# A Nanobody on the Helix and Strand of a Bacterial Deaminase

The surface this nanobody covers on its target, a bacterial deaminase, centres on a helix bearing small hydrophobic side chains, a methionine, an arginine and a glutamate. A strand runs along one side, and a patch of charged residues lies on the other.

Target sequence: MTKKDKTYFNAARAVSEMSDFEKHHIGCVVVYGHRIISSGCNIMKTHPLQKELNKERFDGDTNHFLHAETSALLPLINRKDINWKDVQVYIYREWKDGTKAISKPCPGCRKLIKSLGIKKINYTTDNGYIQETFD

Starting nanobody: QVQLVESGGGLVQPGGRLRLSCAASGFTLSDRAVQWYRQSPGTERELVAAIIMVADFGDYGDSVKGRFTISRDNAKTTVYLEMNSLKPEDTATYYCSARYRGTRYWGRGTQVTVSS

The two are predicted to dock like this:
């Protein structure tokens, strides 16, 4: 894990503190050109895109609250100046007590990420971090 | 005691500028996200800007993009909101906010009034 990776995970953790969820806080930063270009956290706010993405899930989520990844990517989806294969996503999750938790994107958010052409995602686990590269 | 303290509000003419400051006592801001909110009488509190302190990355509400800049000092102890090209609709009480150990804290607010 590079020094820049550590910086971006620390930024995602700081963003997670903006979440209005009680039990768990998830933050996401979107990196392009060695710079953060967008951020977002899980928000108790419904959105039609999240509802569509949630069709990939098997749980009974009826609220369709924005996930951190969706929150961070929504402002960018119509941008024409992004080479998406050079974009990275960093996702950090913690419980309300501050302990690190798994932030692997759900099937819906993975579909969004792949559909944009993003090839690399970075997320937390209970004991560390994972970097995933898509084919 | 944990608190956030804003300063820098005042009365200014349309087109004017002001700089608000926010500092914490009882905790540090250096590894946090810090937000500015505003509220006019009879309205809901509105997110104005947020900064990711470690990354020096700011983001803005649509109504203030291009006019307001959120920043912090090199020591990451103070957050600023530089407000340029102020309009009457920017009149509000401005609040600094951050979460510490699971609890969201708010400053007392600082009044910004834009009037001819």

All structures here are computed, and the effect of each substitution is inferred from those models rather than measured. Numbering runs sequentially along each chain, without an antibody numbering scheme. Each round alters the parent sequence, meaning the best design so far, and is compared with it.

## The helix face and the CDR3 edge

In round 1, Ile52Leu in CDR2 sharply lowers predicted affinity. Ile52 rests against Ala11 and Val15 of the target helix, whereas the leucine variant has no reliable docked position. The two side chains are equal in size but branch differently, which suggests that shape matters here.

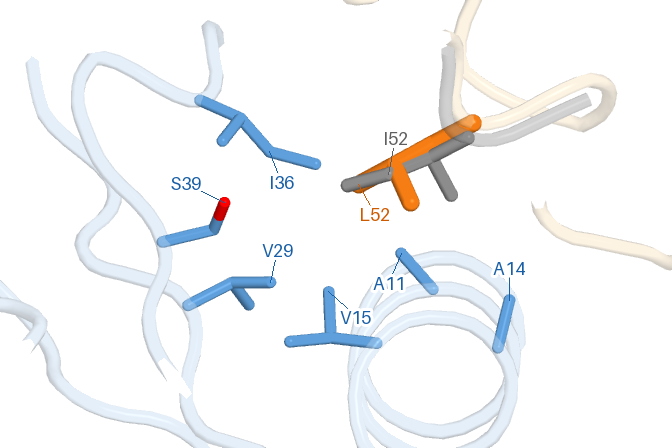
Ile52Leu near target Ala11, Ala14 and Val15, with the old side chain gray, the new one orange and target residues blue. These views use one predicted model apiece and draw its polar contacts as dashes; the text counts only contacts that most of the models share.

In round 2, with Gly102Pro in CDR3, predicted affinity rises. Glycine makes no persistent contact, while proline lies against target Lys96. The neighbouring binder residue, Arg101, also gains a hydrogen bond to target His25 and packing against His25 and Glu94. Proline may restrain the loop in a useful shape, and it joins the parent sequence.

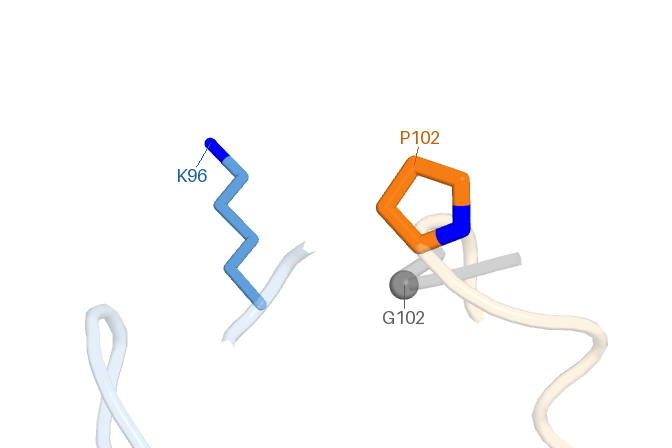
Gly102Pro beside target Lys96.

Round 3 pairs Arg101Glu with Arg104Asn, and the variant is predicted to be strongly affinity-lowering. In the parent, Arg101 forms a salt bridge with target Glu94, and Arg104 hydrogen-bonds to the backbone of target Glu17. The variant cannot be placed with confidence. Removing positive charge and adding negative charge near these glutamates is a plausible cause, though the two effects cannot be separated.

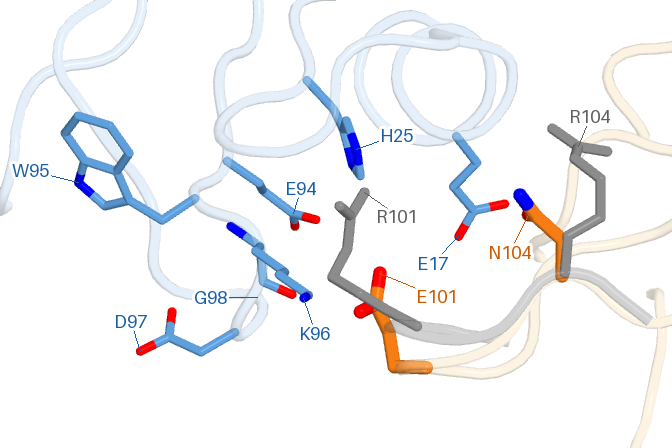
Arg101Glu and Arg104Asn, laid onto the earlier design's pose, near target Glu17, His25 and Glu94.

In round 4, the Arg101His interface is expected to bind much as before. Histidine gives up the salt bridge and the contact with target His25, but escapes the like charge of target Arg13. It hydrogen-bonds to target Glu17, Glu94 and the Lys96 backbone, and packs against Asp97 and Gly98. One polar network apparently compensates for another, and the parent keeps arginine.

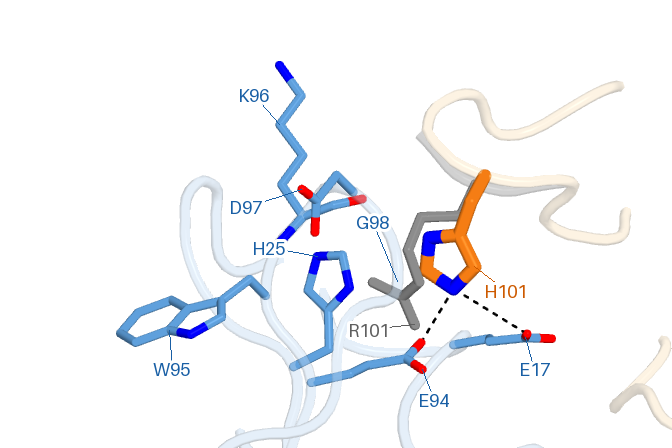
Arg101His among target Glu17, Glu94, Lys96, Asp97 and Gly98.

## The exposed glutamate and methionine, and the adjoining strand

In round 5, Arg32Tyr in CDR1 greatly reduces predicted affinity. Arg32 forms a salt bridge with target Glu17, which neutral tyrosine cannot do, and the model finds no convincing complex.

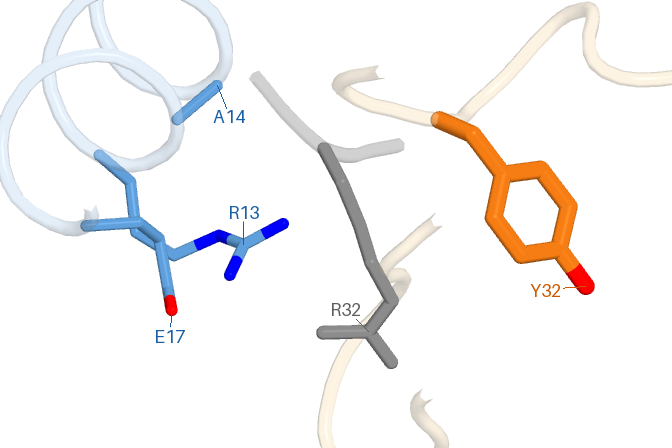
Arg32Tyr near target Arg13, Ala14 and Glu17.

Round 6 combines Ala50Trp and Asp59Thr in CDR2, and modelled affinity goes up. Alanine already touches target Met18; tryptophan keeps that packing and adds a hydrogen bond to target Ser39. An indole suits both roles, having a broad nonpolar face and an NH donor. Thr59 just grazes Ser39, where aspartate had no lasting contact. Meanwhile, binder Arg101 shifts its packing from target His25 and Glu94 to Asp97 and Gly98, losing its hydrogen bond to His25. Both substitutions are carried forward, and neither can be credited alone.

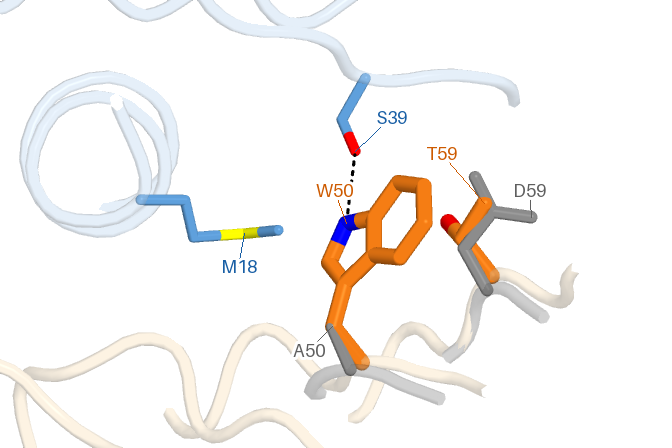
Ala50Trp and Asp59Thr beside target Met18 and Ser39.

In round 7, Phe57His in CDR2 is predicted to preserve affinity. Phenylalanine covers Ile36, Ile37 and Ser38 of the target strand. Histidine still covers the isoleucines and trades Ser38 for a hydrogen bond to the Ile36 backbone. Binder Arg101 also leaves target Asp97 and Gly98 to hydrogen-bond with Ser16 and His25. With no clear gain, Phe57 stays.

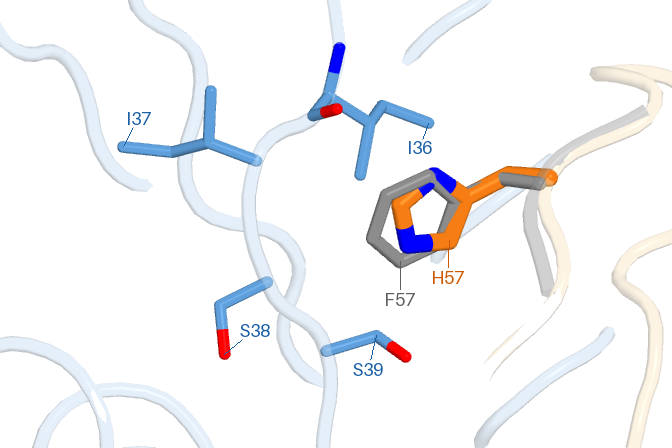
Phe57His against target Ile36, Ile37 and Ser38.

In round 8, the Arg32Lys interface is predicted to bind better. Both side chains form the salt bridge with target Glu17, so the local contacts do not explain the gain. Elsewhere, binder Arg101 recovers its hydrogen bond to target His25 and loses its packing against Asp97. Lys32 enters the parent sequence.

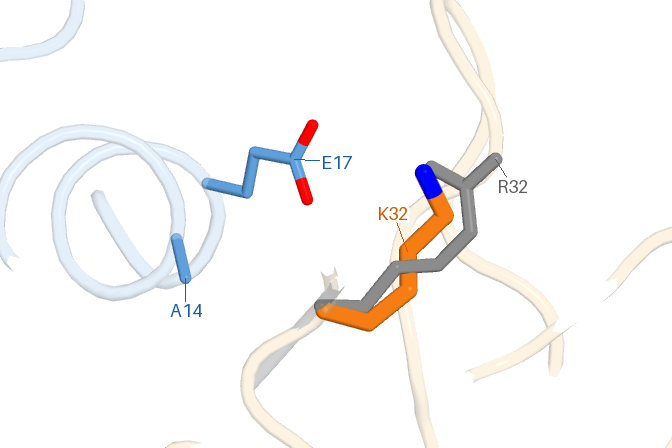
Arg32Lys beside target Ala14 and Glu17.

Round 9 joins Ser30Ala in CDR1 with Phe57His, leaving predicted affinity about the same. Neither serine nor alanine at position 30 holds a contact with the target. His57 again exchanges packing on target Ser38 for the hydrogen bond to the Ile36 backbone. The parent is unchanged.

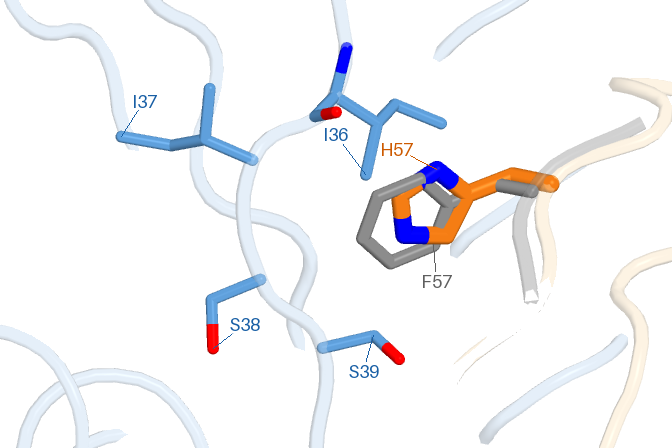
Phe57His along target Ile36, Ile37 and Ser38.

In round 10, with Phe57His alone on the Lys32 parent, computed affinity stays level and the substitution is not adopted. The same exchange of contacts appears, suggesting that a smaller, polar ring can stand in for phenylalanine on this strand.

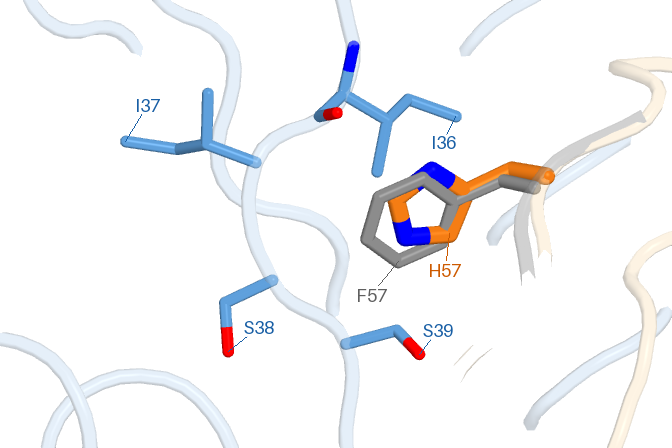
Phe57His next to target residues Ile36 to Ser39.

## The hydrophobic centre and the surrounding loops

Round 11 combines Ile52Pro with Ala55Leu in CDR2, a pair predicted to be severely affinity-lowering. In the parent, Ile52 sits on target Ala11 and Val15, while Ala55 only brushes target Ile36. The variant yields no dependable binding arrangement. Proline may distort the loop or spoil the fit to the helix, and leucine may crowd the strand, but neither is tested alone.

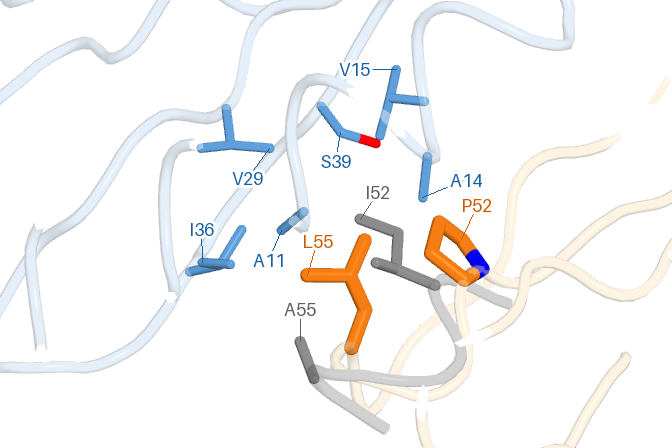
Ile52Pro and Ala55Leu near target Ala11, Val15 and Ile36.

In round 12, with Lys32Arg and Arg101Tyr, the interface is expected to bind far worse. The restored Arg32 keeps the salt bridge to target Glu17 but lies near the like charge of target Arg13. Tyr101 packs on target Lys96 and Asp97 and hydrogen-bonds to their backbone, without arginine's links to His25 and Glu94. Since round 8 already favors lysine at position 32, the loss cannot be assigned wholly to tyrosine.

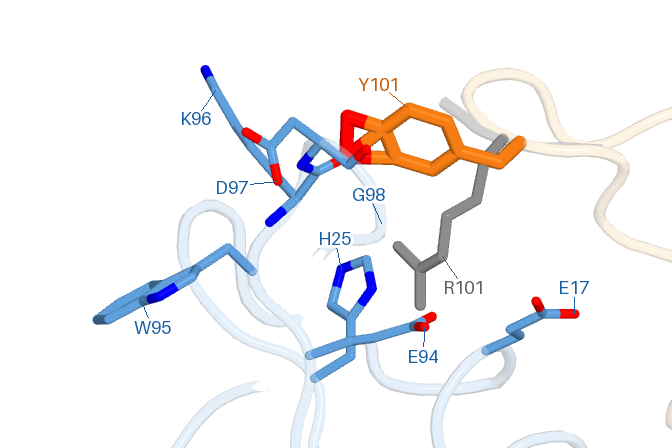
Arg101Tyr near target His25, Glu94, Lys96 and Asp97.

In round 13, Ser30Ala on its own leaves predicted affinity essentially unchanged. Neither side chain engages the target steadily, so the hydroxyl seems to contribute little. The parent retains serine.

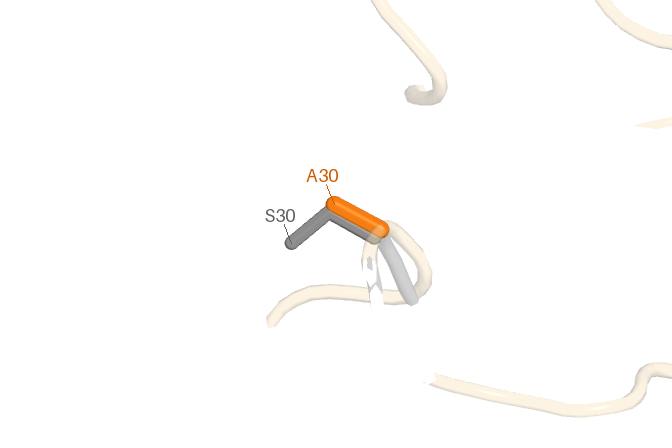
Ser30Ala, with no target residue close enough to be drawn.

In round 14, with Phe57Leu, predicted affinity falls steeply. Leucine touches target Ile36 but loses Ile37 and Ser38. Because polar histidine is tolerated and nonpolar leucine is not, the strand appears to need a flat ring more than hydrophobicity alone.

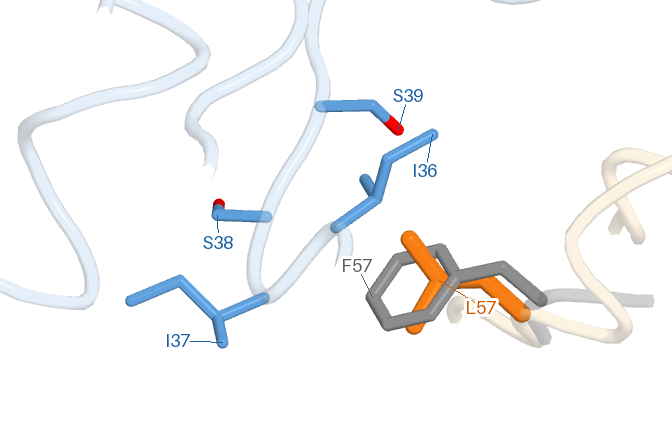
Phe57Leu beside target Ile36, Ile37 and Ser38.

Round 15 brings Arg99Ser and Arg101Thr together in CDR3, and the variant is modelled as strongly affinity-lowering. Arg99 hydrogen-bonds to the backbone of target Glu17 and Ser19, at the end of the helix, and packs on Glu17 and His25. Serine keeps only the Glu17 packing. Thr101 hydrogen-bonds to target Glu17 and touches Asp97, but loses His25, Glu94 and Lys96. Binder Arg104 also releases the backbone of target Met18. These short side chains probably lack the reach to sustain the network, though their separate costs are unknown.

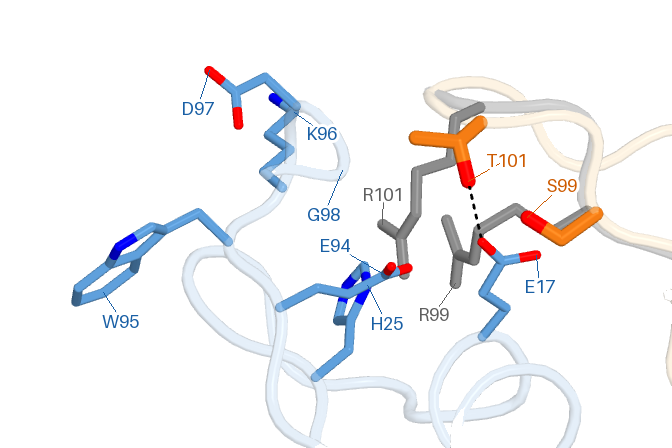
Arg99Ser and Arg101Thr near target Glu17, His25, Glu94 and Asp97.

In round 16, the Asp56Gly interface is predicted to bind about as well as the parent's. This CDR2 position makes no stable target contact with either residue, which fits the lack of effect. Asp56 remains.

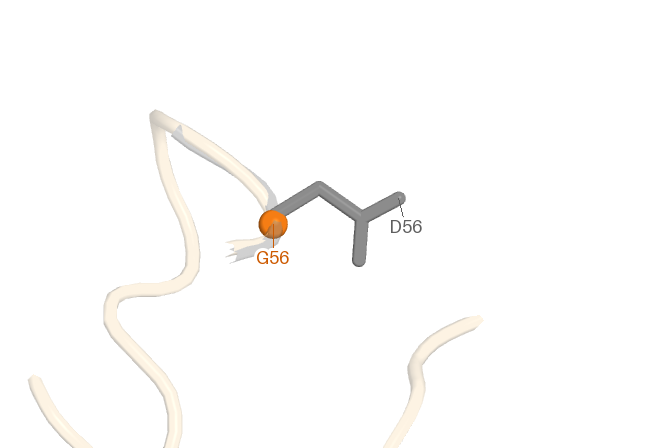
Asp56Gly, with no target residue near enough to be shown.

In round 17, Arg99Gln lowers predicted affinity. Glutamine still packs on target Glu17 but loses the backbone hydrogen bonds and the contact with target His25. Binder Arg101 and Arg104 also lose their hydrogen bonds to target His25 and Met18, respectively. The end of a helix exposes carbonyl oxygens that suit a long, positively charged donor, and Arg99 may support its neighbours while anchored there.

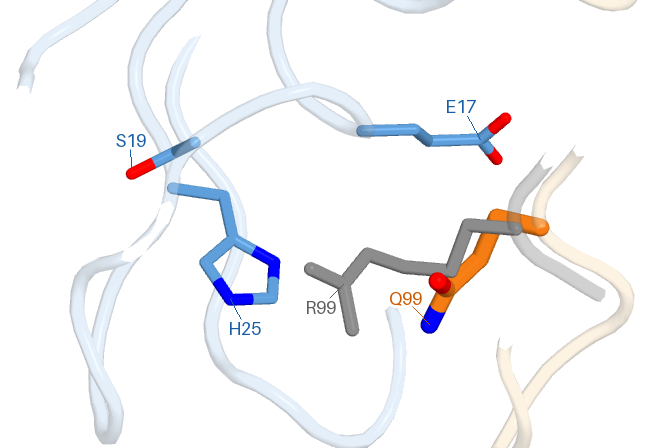
Arg99Gln near target Glu17, Ser19 and His25.

In round 18, with Lys32Ile, expected affinity drops sharply. Isoleucine cannot replace the salt bridge to target Glu17, and no well-defined complex emerges. Together with the tyrosine result, this points to a need for positive charge at position 32.

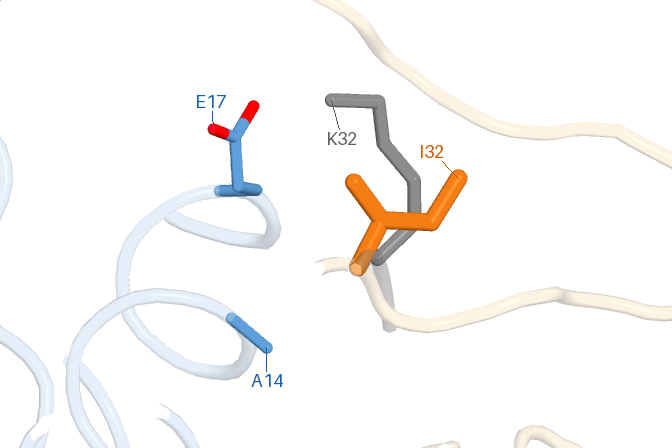
Lys32Ile beside target Ala14 and Glu17.

## The assembled interface

The best design is the parent established in round 8, carrying Arg32Lys, Ala50Trp, Asp59Thr and Gly102Pro. It is predicted to bind far better than the starting nanobody, and its interface is modelled with confidence.

Final nanobody: QVQLVESGGGLVQPGGRLRLSCAASGFTLSDKAVQWYRQSPGTERELVAWIIMVADFGTYGDSVKGRFTISRDNAKTTVYLEMNSLKPEDTATYYCSARYRPTRYWGRGTQVTVSS

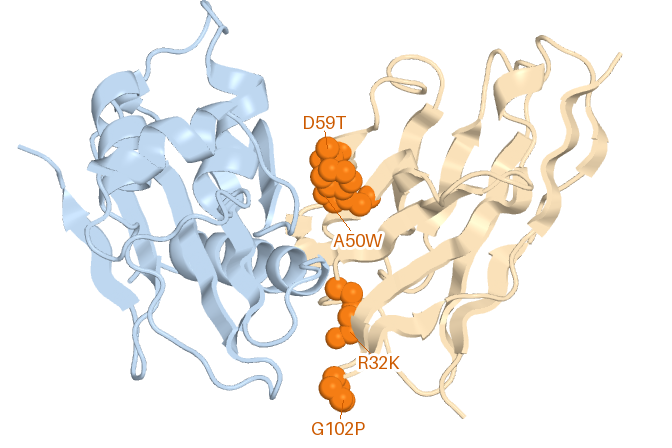
The whole final complex, with the target pale blue, the binder pale orange and side chains that differ from the start as orange spheres.

The predictions favor a close-fitting nonpolar centre over the target helix. Binder Ile52 covers target Ala11 and Val15, with Val54 alongside, while binder Ala33, Gln35 and Trp50 gather around target Met18. Trp50, favored in combination with Thr59, also reaches target Ser39. The adjoining strand prefers a flat ring at binder position 57, either phenylalanine or histidine.

Around that centre, the predictions favor positive charge. Target Glu17 calls for a basic residue at binder position 32, preferably lysine. Binder Arg99 and Arg104 bond to the backbone at the end of the helix, although Arg104 is never varied alone. Position 101 suits arginine facing target Glu94, with histidine tolerated in an earlier parent, and position 102 prefers proline to glycine. Positions 30 and 56 tolerate the small residues tried.

The models argue against leucine at binder positions 52 or 57, uncharged residues at position 32, and combined changes that strip CDR3 of its arginines or replace Arg99 with a shorter, neutral side chain.